The target was a DUF1798 family protein from Bacillaceae, or possibly one domain of it: MDNQKVYILTLKLIQENQFLLNTYMNVRESGMAKDFFQDVQPYCDELKAAIDEWLPLAVLWVETNQPKHLFAIQLKNTAENLQMVSVRAFYPETSLKRFKSHIQSIDYVLNRLKDELEG

The starting design was an 81-residue minibinder: DDDDDEEIERLLEEYEERLAGLSETQLFALRPFVRRVINVLDDMADDDDVDEDDRRRLRANLRFFRRLFFVVADKLAAARQ

Predicted complex (target, then binder):
Amino acid sequence: MDNQKVYILTLKLIQENQFLLNTYMNVRESGMAKDFFQDVQPYCDELKAAIDEWLPLAVLWVETNQPKHLFAIQLKNTAENLQMVSVRAFYPETSLKRFKSHIQSIDYVLNRLKDELEG
Amino acid sequence: DDDDDEEIERLLEEYEERLAGLSETQLFALRPFVRRVINVLDDMADDDDVDEDDRRRLRANLRFFRRLFFVVADKLAAARQ
């Protein structure tokens, strides 16, 4: 029943993960800090709300359907990593290599779930 | 150094003004978010591949957000009285 909802939320998180890479690059390139109250907190709060809605549905789906090579722990780690990168994107003083690696790991898991939901 | 500390004090004064308009509900939500920012920045400052200038900036940001955390906590406690 909720397969459509978890699918839509998975697509949203794939899009948000791509937006975070763009955000990191934009902040890093411009050197201009985003406003904490007007930009950073509202975005991170909205993303967290989407993750909190997505994660229990995604975990239930994976535990029920038991797809090969996709496990609940990967989804839980992805949720934590999304919240971590959502902060890092606005404070790009650190390694671009590490940030891209986080983005790629998140993208991999989300697309694995998307593919399984599609069939 | 002392220049970073002066900038932190100016930012805290600016943030104090913006915090004054927040409700108890908004302050309650802000406190755990500031904690997350602190934790993320602390992890970043420990990365081996961060250069000296970036590490200094991260540590200055950490000092700021750690102080902000206590300012938010104090305002939340005052709002609940």

The site included the target's aromatic F36, F37 and Y91, a helical stretch carrying M84 and V87, and the charged R88, E93 and R98. The binder lay against it with three helices and an acidic loop. All structures and binding outcomes were computed, not measured. Each variant was compared with the template, the best design up to that point.

The N61D variant was predicted to bind the target worse and was dropped. Binder N61, in helix 3, had only grazed target Y91 and E93. Aspartate placed a negative charge beside E93, suggesting repulsion.

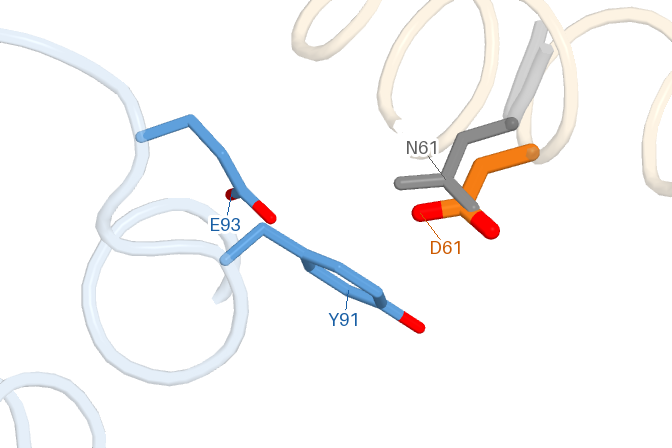
N61D beside target Y91 and E93, with the old side chain gray, the new one orange and target residues blue. The close-ups each come from a single predicted structure, whose polar contacts are dashed; the text goes by what most predictions agree on, which may be fewer bonds.

In the N61R variant, the modelled interaction was strengthened, and this became the template. Arginine packed against target Y91 and E93 and formed a salt bridge with the latter. Its length and positive charge probably both suited this acidic spot.

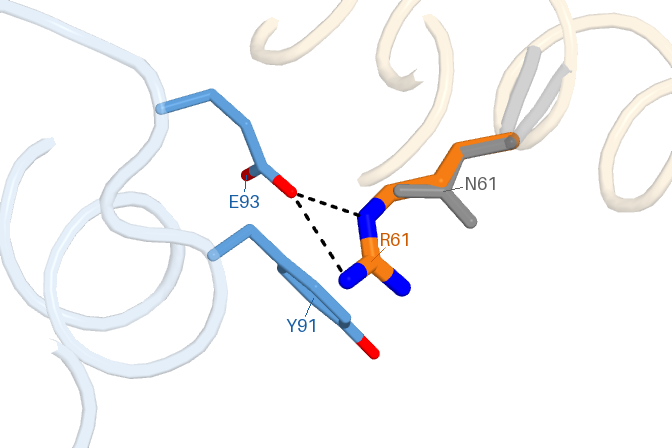
N61R with target Y91 and E93.

Predicted affinity decreased following R61Y. Tyrosine still packed against target Y91 and E93 but could not supply the salt bridge. Binder R57 paired with E93 instead, apparently without making up the loss, and the acidic loop gave up bonds to target R88 and S95.

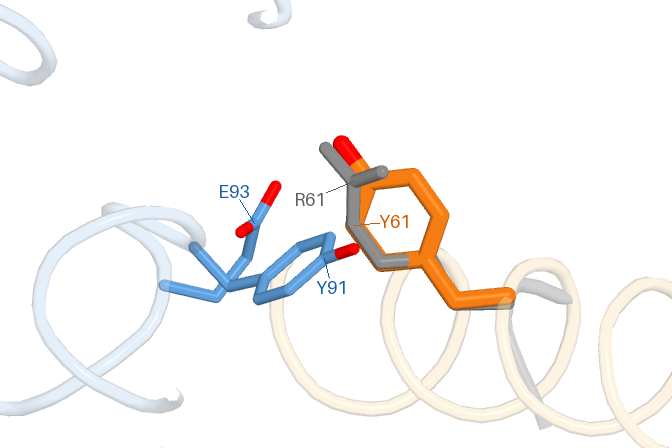
R61Y with target Y91 and E93.

Following R61F, the binder was expected to bind far less tightly. Phenylalanine retained target Y91 but lost E93 altogether, and the same loop bonds disappeared. A wholly nonpolar ring seemed even less suited to this charged neighbourhood than tyrosine.

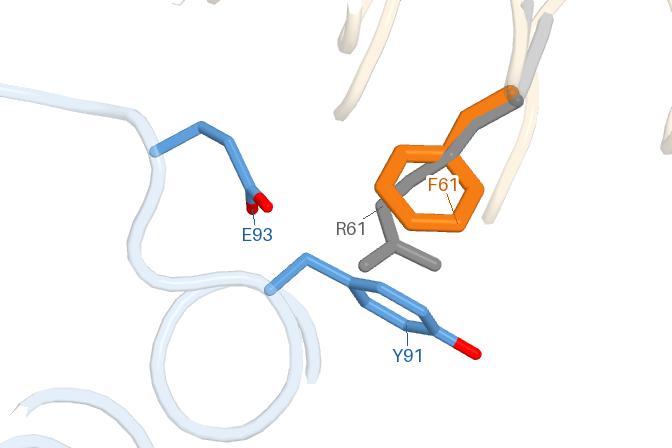
R61F with target Y91 and E93.

The V37Y variant was predicted to bind far worse. Binder V37, in helix 2, had rested on target V87. Tyrosine may have been too bulky, but the variant could not be placed reliably on the target, so its contacts offered no explanation.

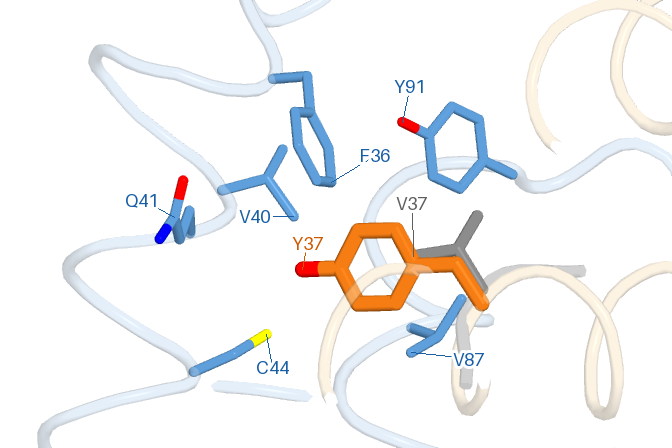
V37Y among target F36, V40, Q41, C44, V87 and Y91.

With D54A, the computed interaction was strengthened, and the mutation was carried forward. Both side chains packed against target E93, but alanine removed a negative charge from its vicinity, probably relieving repulsion. Binder R57 also gained a salt bridge to E93, and binder V50 reached target T94.

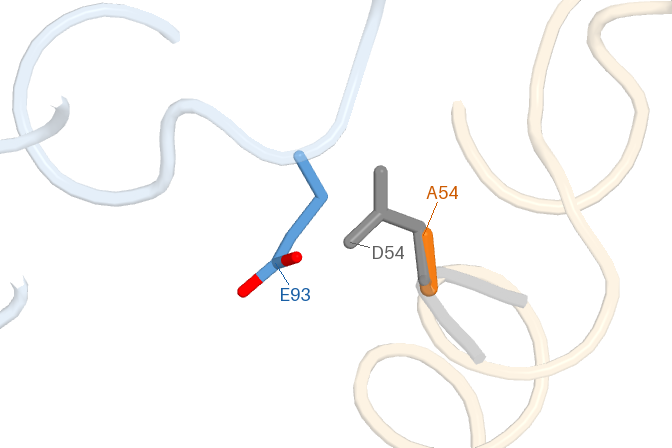
D54A beside target E93.

Predicted affinity fell sharply following L19F/F33H/L41V. Binder F19 kept the leucine's contact with target F37, but H33 lost target V40, and the shorter V41 no longer reached target Y91. Reduced hydrophobic packing was a plausible cause, though no single mutation could be blamed.

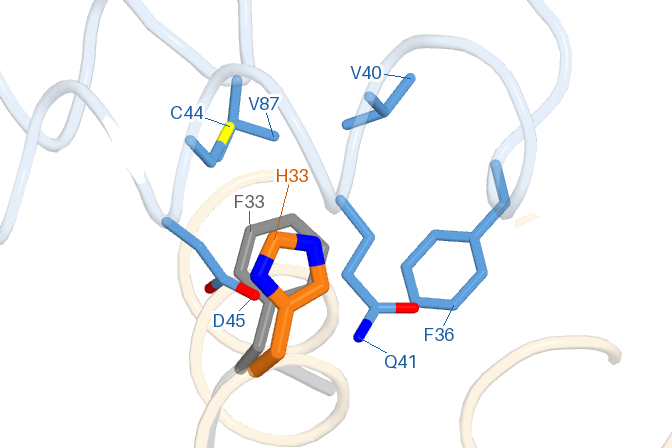
F33H with target F36, V40, Q41, C44, D45 and V87.

Following D49Q/V50S/R61Y, the binder was expected to bind less tightly. Neutral Q49 lost the aspartate's salt bridge to target R98 and hydrogen bond to S95, S50 only brushed target T94, and Y61 lacked the bridge to target E93. R61Y had already been unfavorable alone, leaving the cost of the loop mutations uncertain.

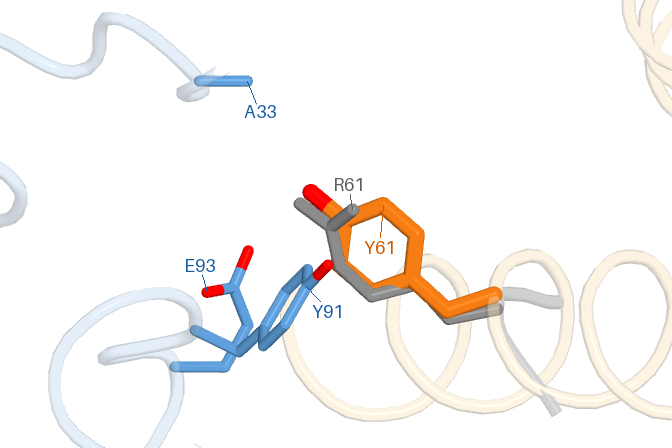
R61Y with target A33, Y91 and E93.

The F33I variant brought neither gain nor loss in predicted binding and was not retained. Isoleucine kept target F36 and Q41 while exchanging V40 and C44 for D45, suggesting that this helix 2 position did not require a ring.

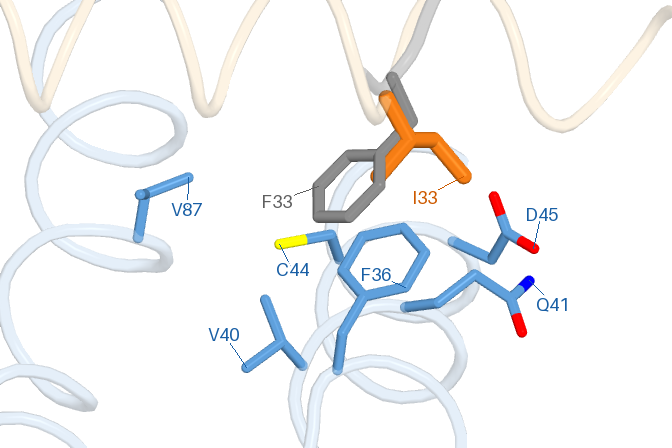
F33I with target F36, V40, Q41, C44, D45 and V87.

In the V40A variant, the modelled interaction was preserved, and the template stayed unchanged. Alanine still touched target V87 but fell short of M84, so the valine's extra packing appeared dispensable.

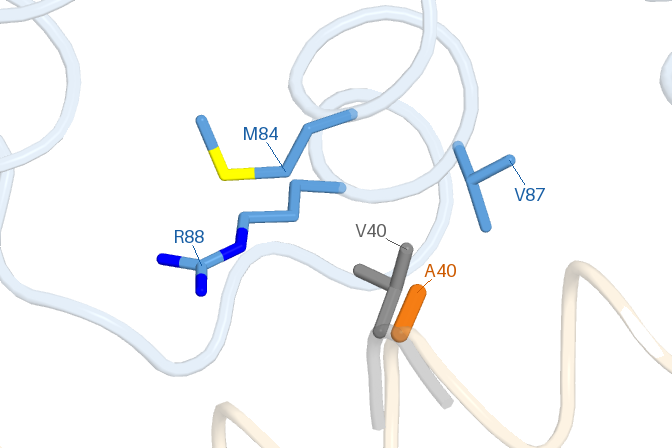
V40A with target M84, V87 and R88.

Predicted affinity increased following R18F/D43Q/D47E, which became the template. In helix 1, F18 gave up the arginine's salt bridge to target D35 but still packed on target F37, which binder L30 and L68 now also reached. Q43, like the aspartate before it, only skimmed target R88. The longer E47 kept the bridges to target R88 and R98 and added a hydrogen bond to T94. Either the fuller enclosure of F37 or the new bond could have helped, but the mutations were not tested separately.

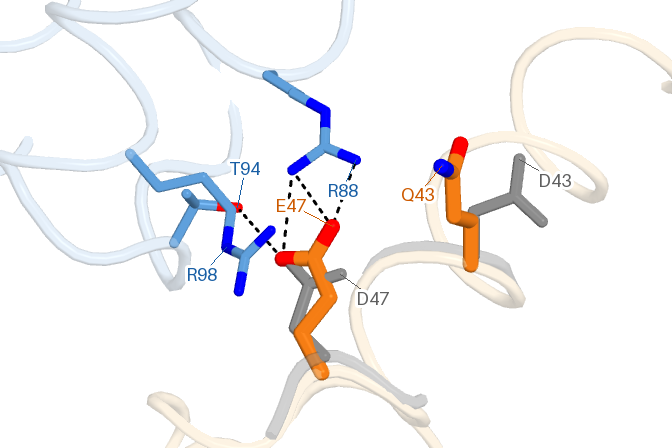
D47E and D43Q with target R88, T94 and R98.

Following V40S/D49S/R57P, the binder was expected to bind much less tightly. Binder S40 lost target M84, S49 let go of target S95 and R98, and P57 could not form the salt bridge to target E93. Proline may also have disturbed helix 3, although the individual effects were unresolved.

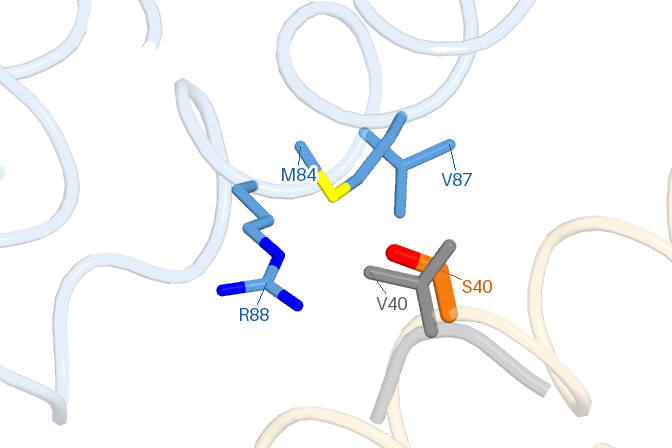
V40S with target M84, V87 and R88.

The F33L variant was predicted to bind about as well as the template and was set aside. Leucine reproduced the phenylalanine's packing on target F36, Q41 and C44, again suggesting that an aliphatic side chain sufficed.

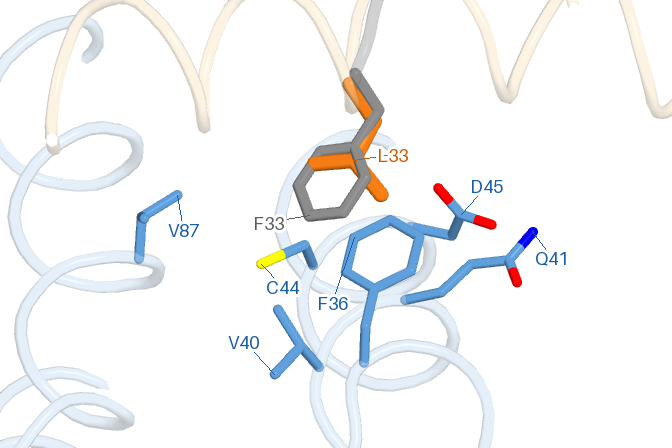
F33L with target F36, V40, Q41, C44, D45 and V87.

In the Y15W/V40I/D46R variant, the computed interaction was greatly weakened. Binder W15 still met target F37, I40 still met target M84 and V87, and position 46 remained out of steady contact. These unchanged partners did not explain the decline, although binder R36 lost its packing on target V87 and the salt bridge it made to target E80 in the template.

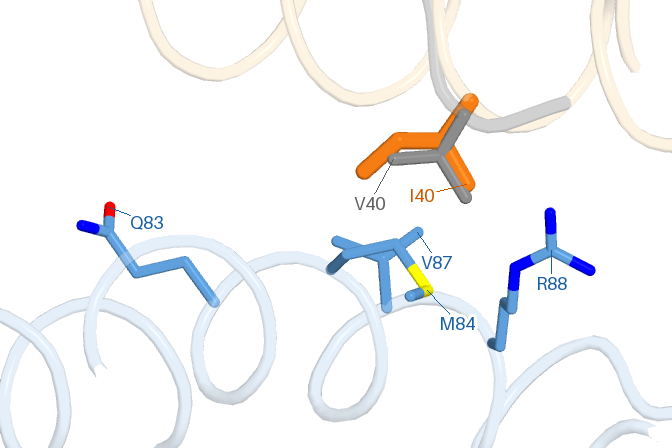
V40I with target Q83, M84, V87 and R88.

Predicted affinity was maintained following A54R, and alanine was kept. Arginine packed against target E93 but also came near the like-charged target R28. Since both residues did better than aspartate would suggest, the absence of negative charge probably mattered more here than side-chain size.

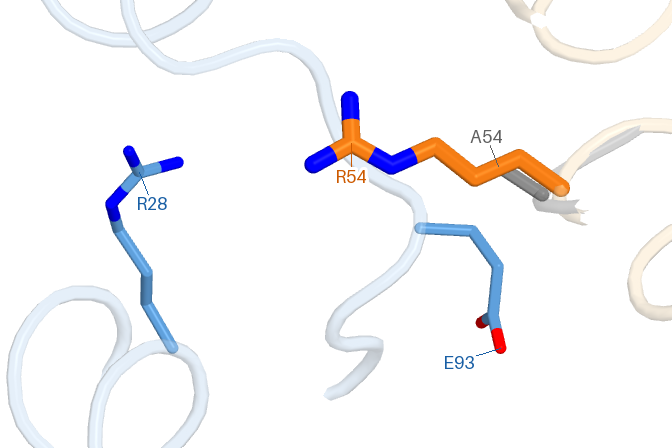
A54R with target R28 and E93.

Following V37E, the binder was expected to bind far less tightly. Glutamate kept target V87, added packing on F36 and Y91, and hydrogen-bonded to Y91, while binder F33 lost target F36. Burying a charge among these hydrophobic groups probably outweighed the new contacts. Together with V37Y, this pointed to a position suited to a small nonpolar residue.

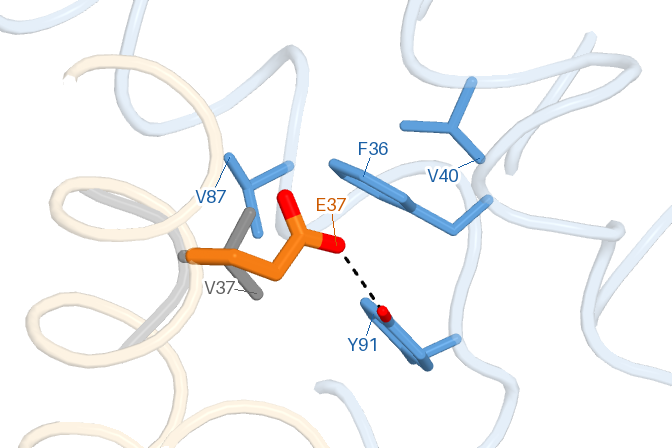
V37E with target F36, V40, V87 and Y91.

The V50I variant made no appreciable difference to predicted binding and was not adopted. Valine in this loop position lay at the fringe of target E93, and isoleucine added only a glancing contact with target T94.

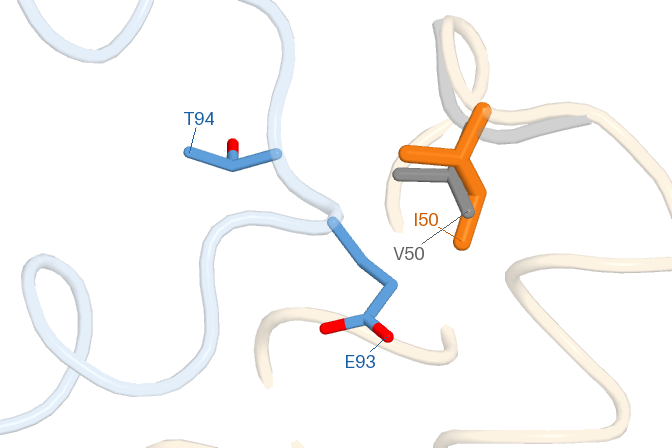
V50I with target E93 and T94.

With Y15E/L19F/R36E, the modelled interaction was weakened. Binder E15 and F19 both remained on target F37, but E15 brought a negative charge close to target D35. Binder E36 lost the arginine's salt bridge to target E80 and its packing on Q83 and V87, merely brushing M84. Either new acid could have been responsible.

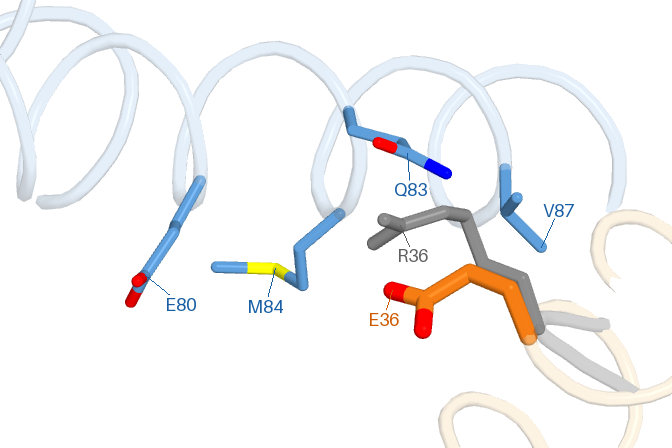
R36E with target E80, Q83, M84 and V87.

Predicted affinity decreased sharply following L68Y. The helix 3 leucine had packed against both target F36 and F37, whereas tyrosine kept only F37. Binder L19, L30 and V34 also lost contact with these rings, suggesting that the larger, more polar side chain disrupted the surrounding hydrophobic cluster.

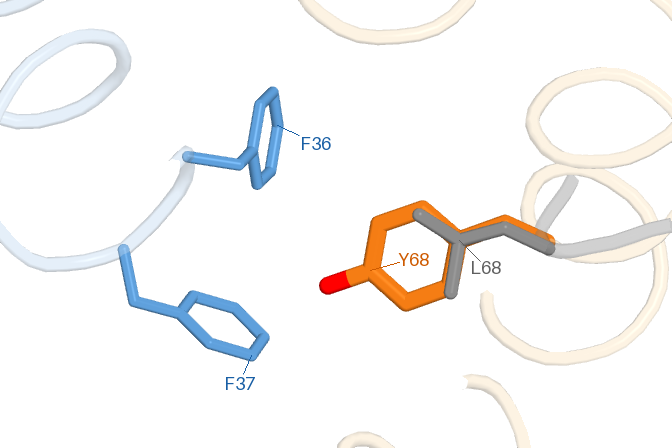
L68Y with target F36 and F37.

The best design overall combined R18F, D43Q, D47E, D54A and N61R. It had a confidently modelled interface and was predicted to bind far better than the starting design: DDDDDEEIERLLEEYEEFLAGLSETQLFALRPFVRRVINVLDQMADEDDVDEDARRRLRARLRFFRRLFFVVADKLAAARQ

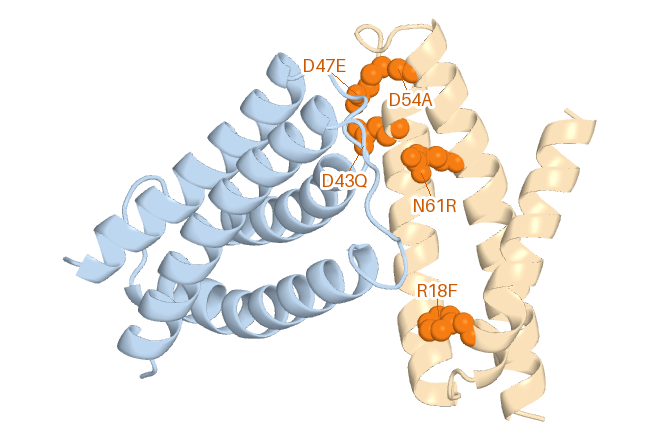
The final complex, with the target pale blue, the binder pale orange and side chains that differ from the start as orange spheres.

The predictions favored close hydrophobic packing around the target's aromatic residues. Binder Y15, F18, L19, L30 and L68 surrounded target F37; binder F33, V34, F65 and L68 covered target F36; and binder L41 and F65 met target Y91. On the binder, position 37 was best left as valine against target V87, and position 68 as leucine. Position 33 accepted phenylalanine, leucine or isoleucine, and position 40 valine or alanine.

Around this core, the predictions favored complementary charge. Binder E47, D48 and D49 paired with target R98, E47 also with target R88, and binder R36 with target E80. Near target E93, the preferred binder residues were arginine at 61 and a non-acidic side chain at 54. In the final model, binder R57 supplied the salt bridge to E93 while R61 packed on target Y91, so a positive neighbourhood may have mattered more than one fixed pairing. The changes to avoid, on these predictions, were acids facing target E93, aromatic rings at binder position 61, bulk or charge at 37, and tyrosine at 68.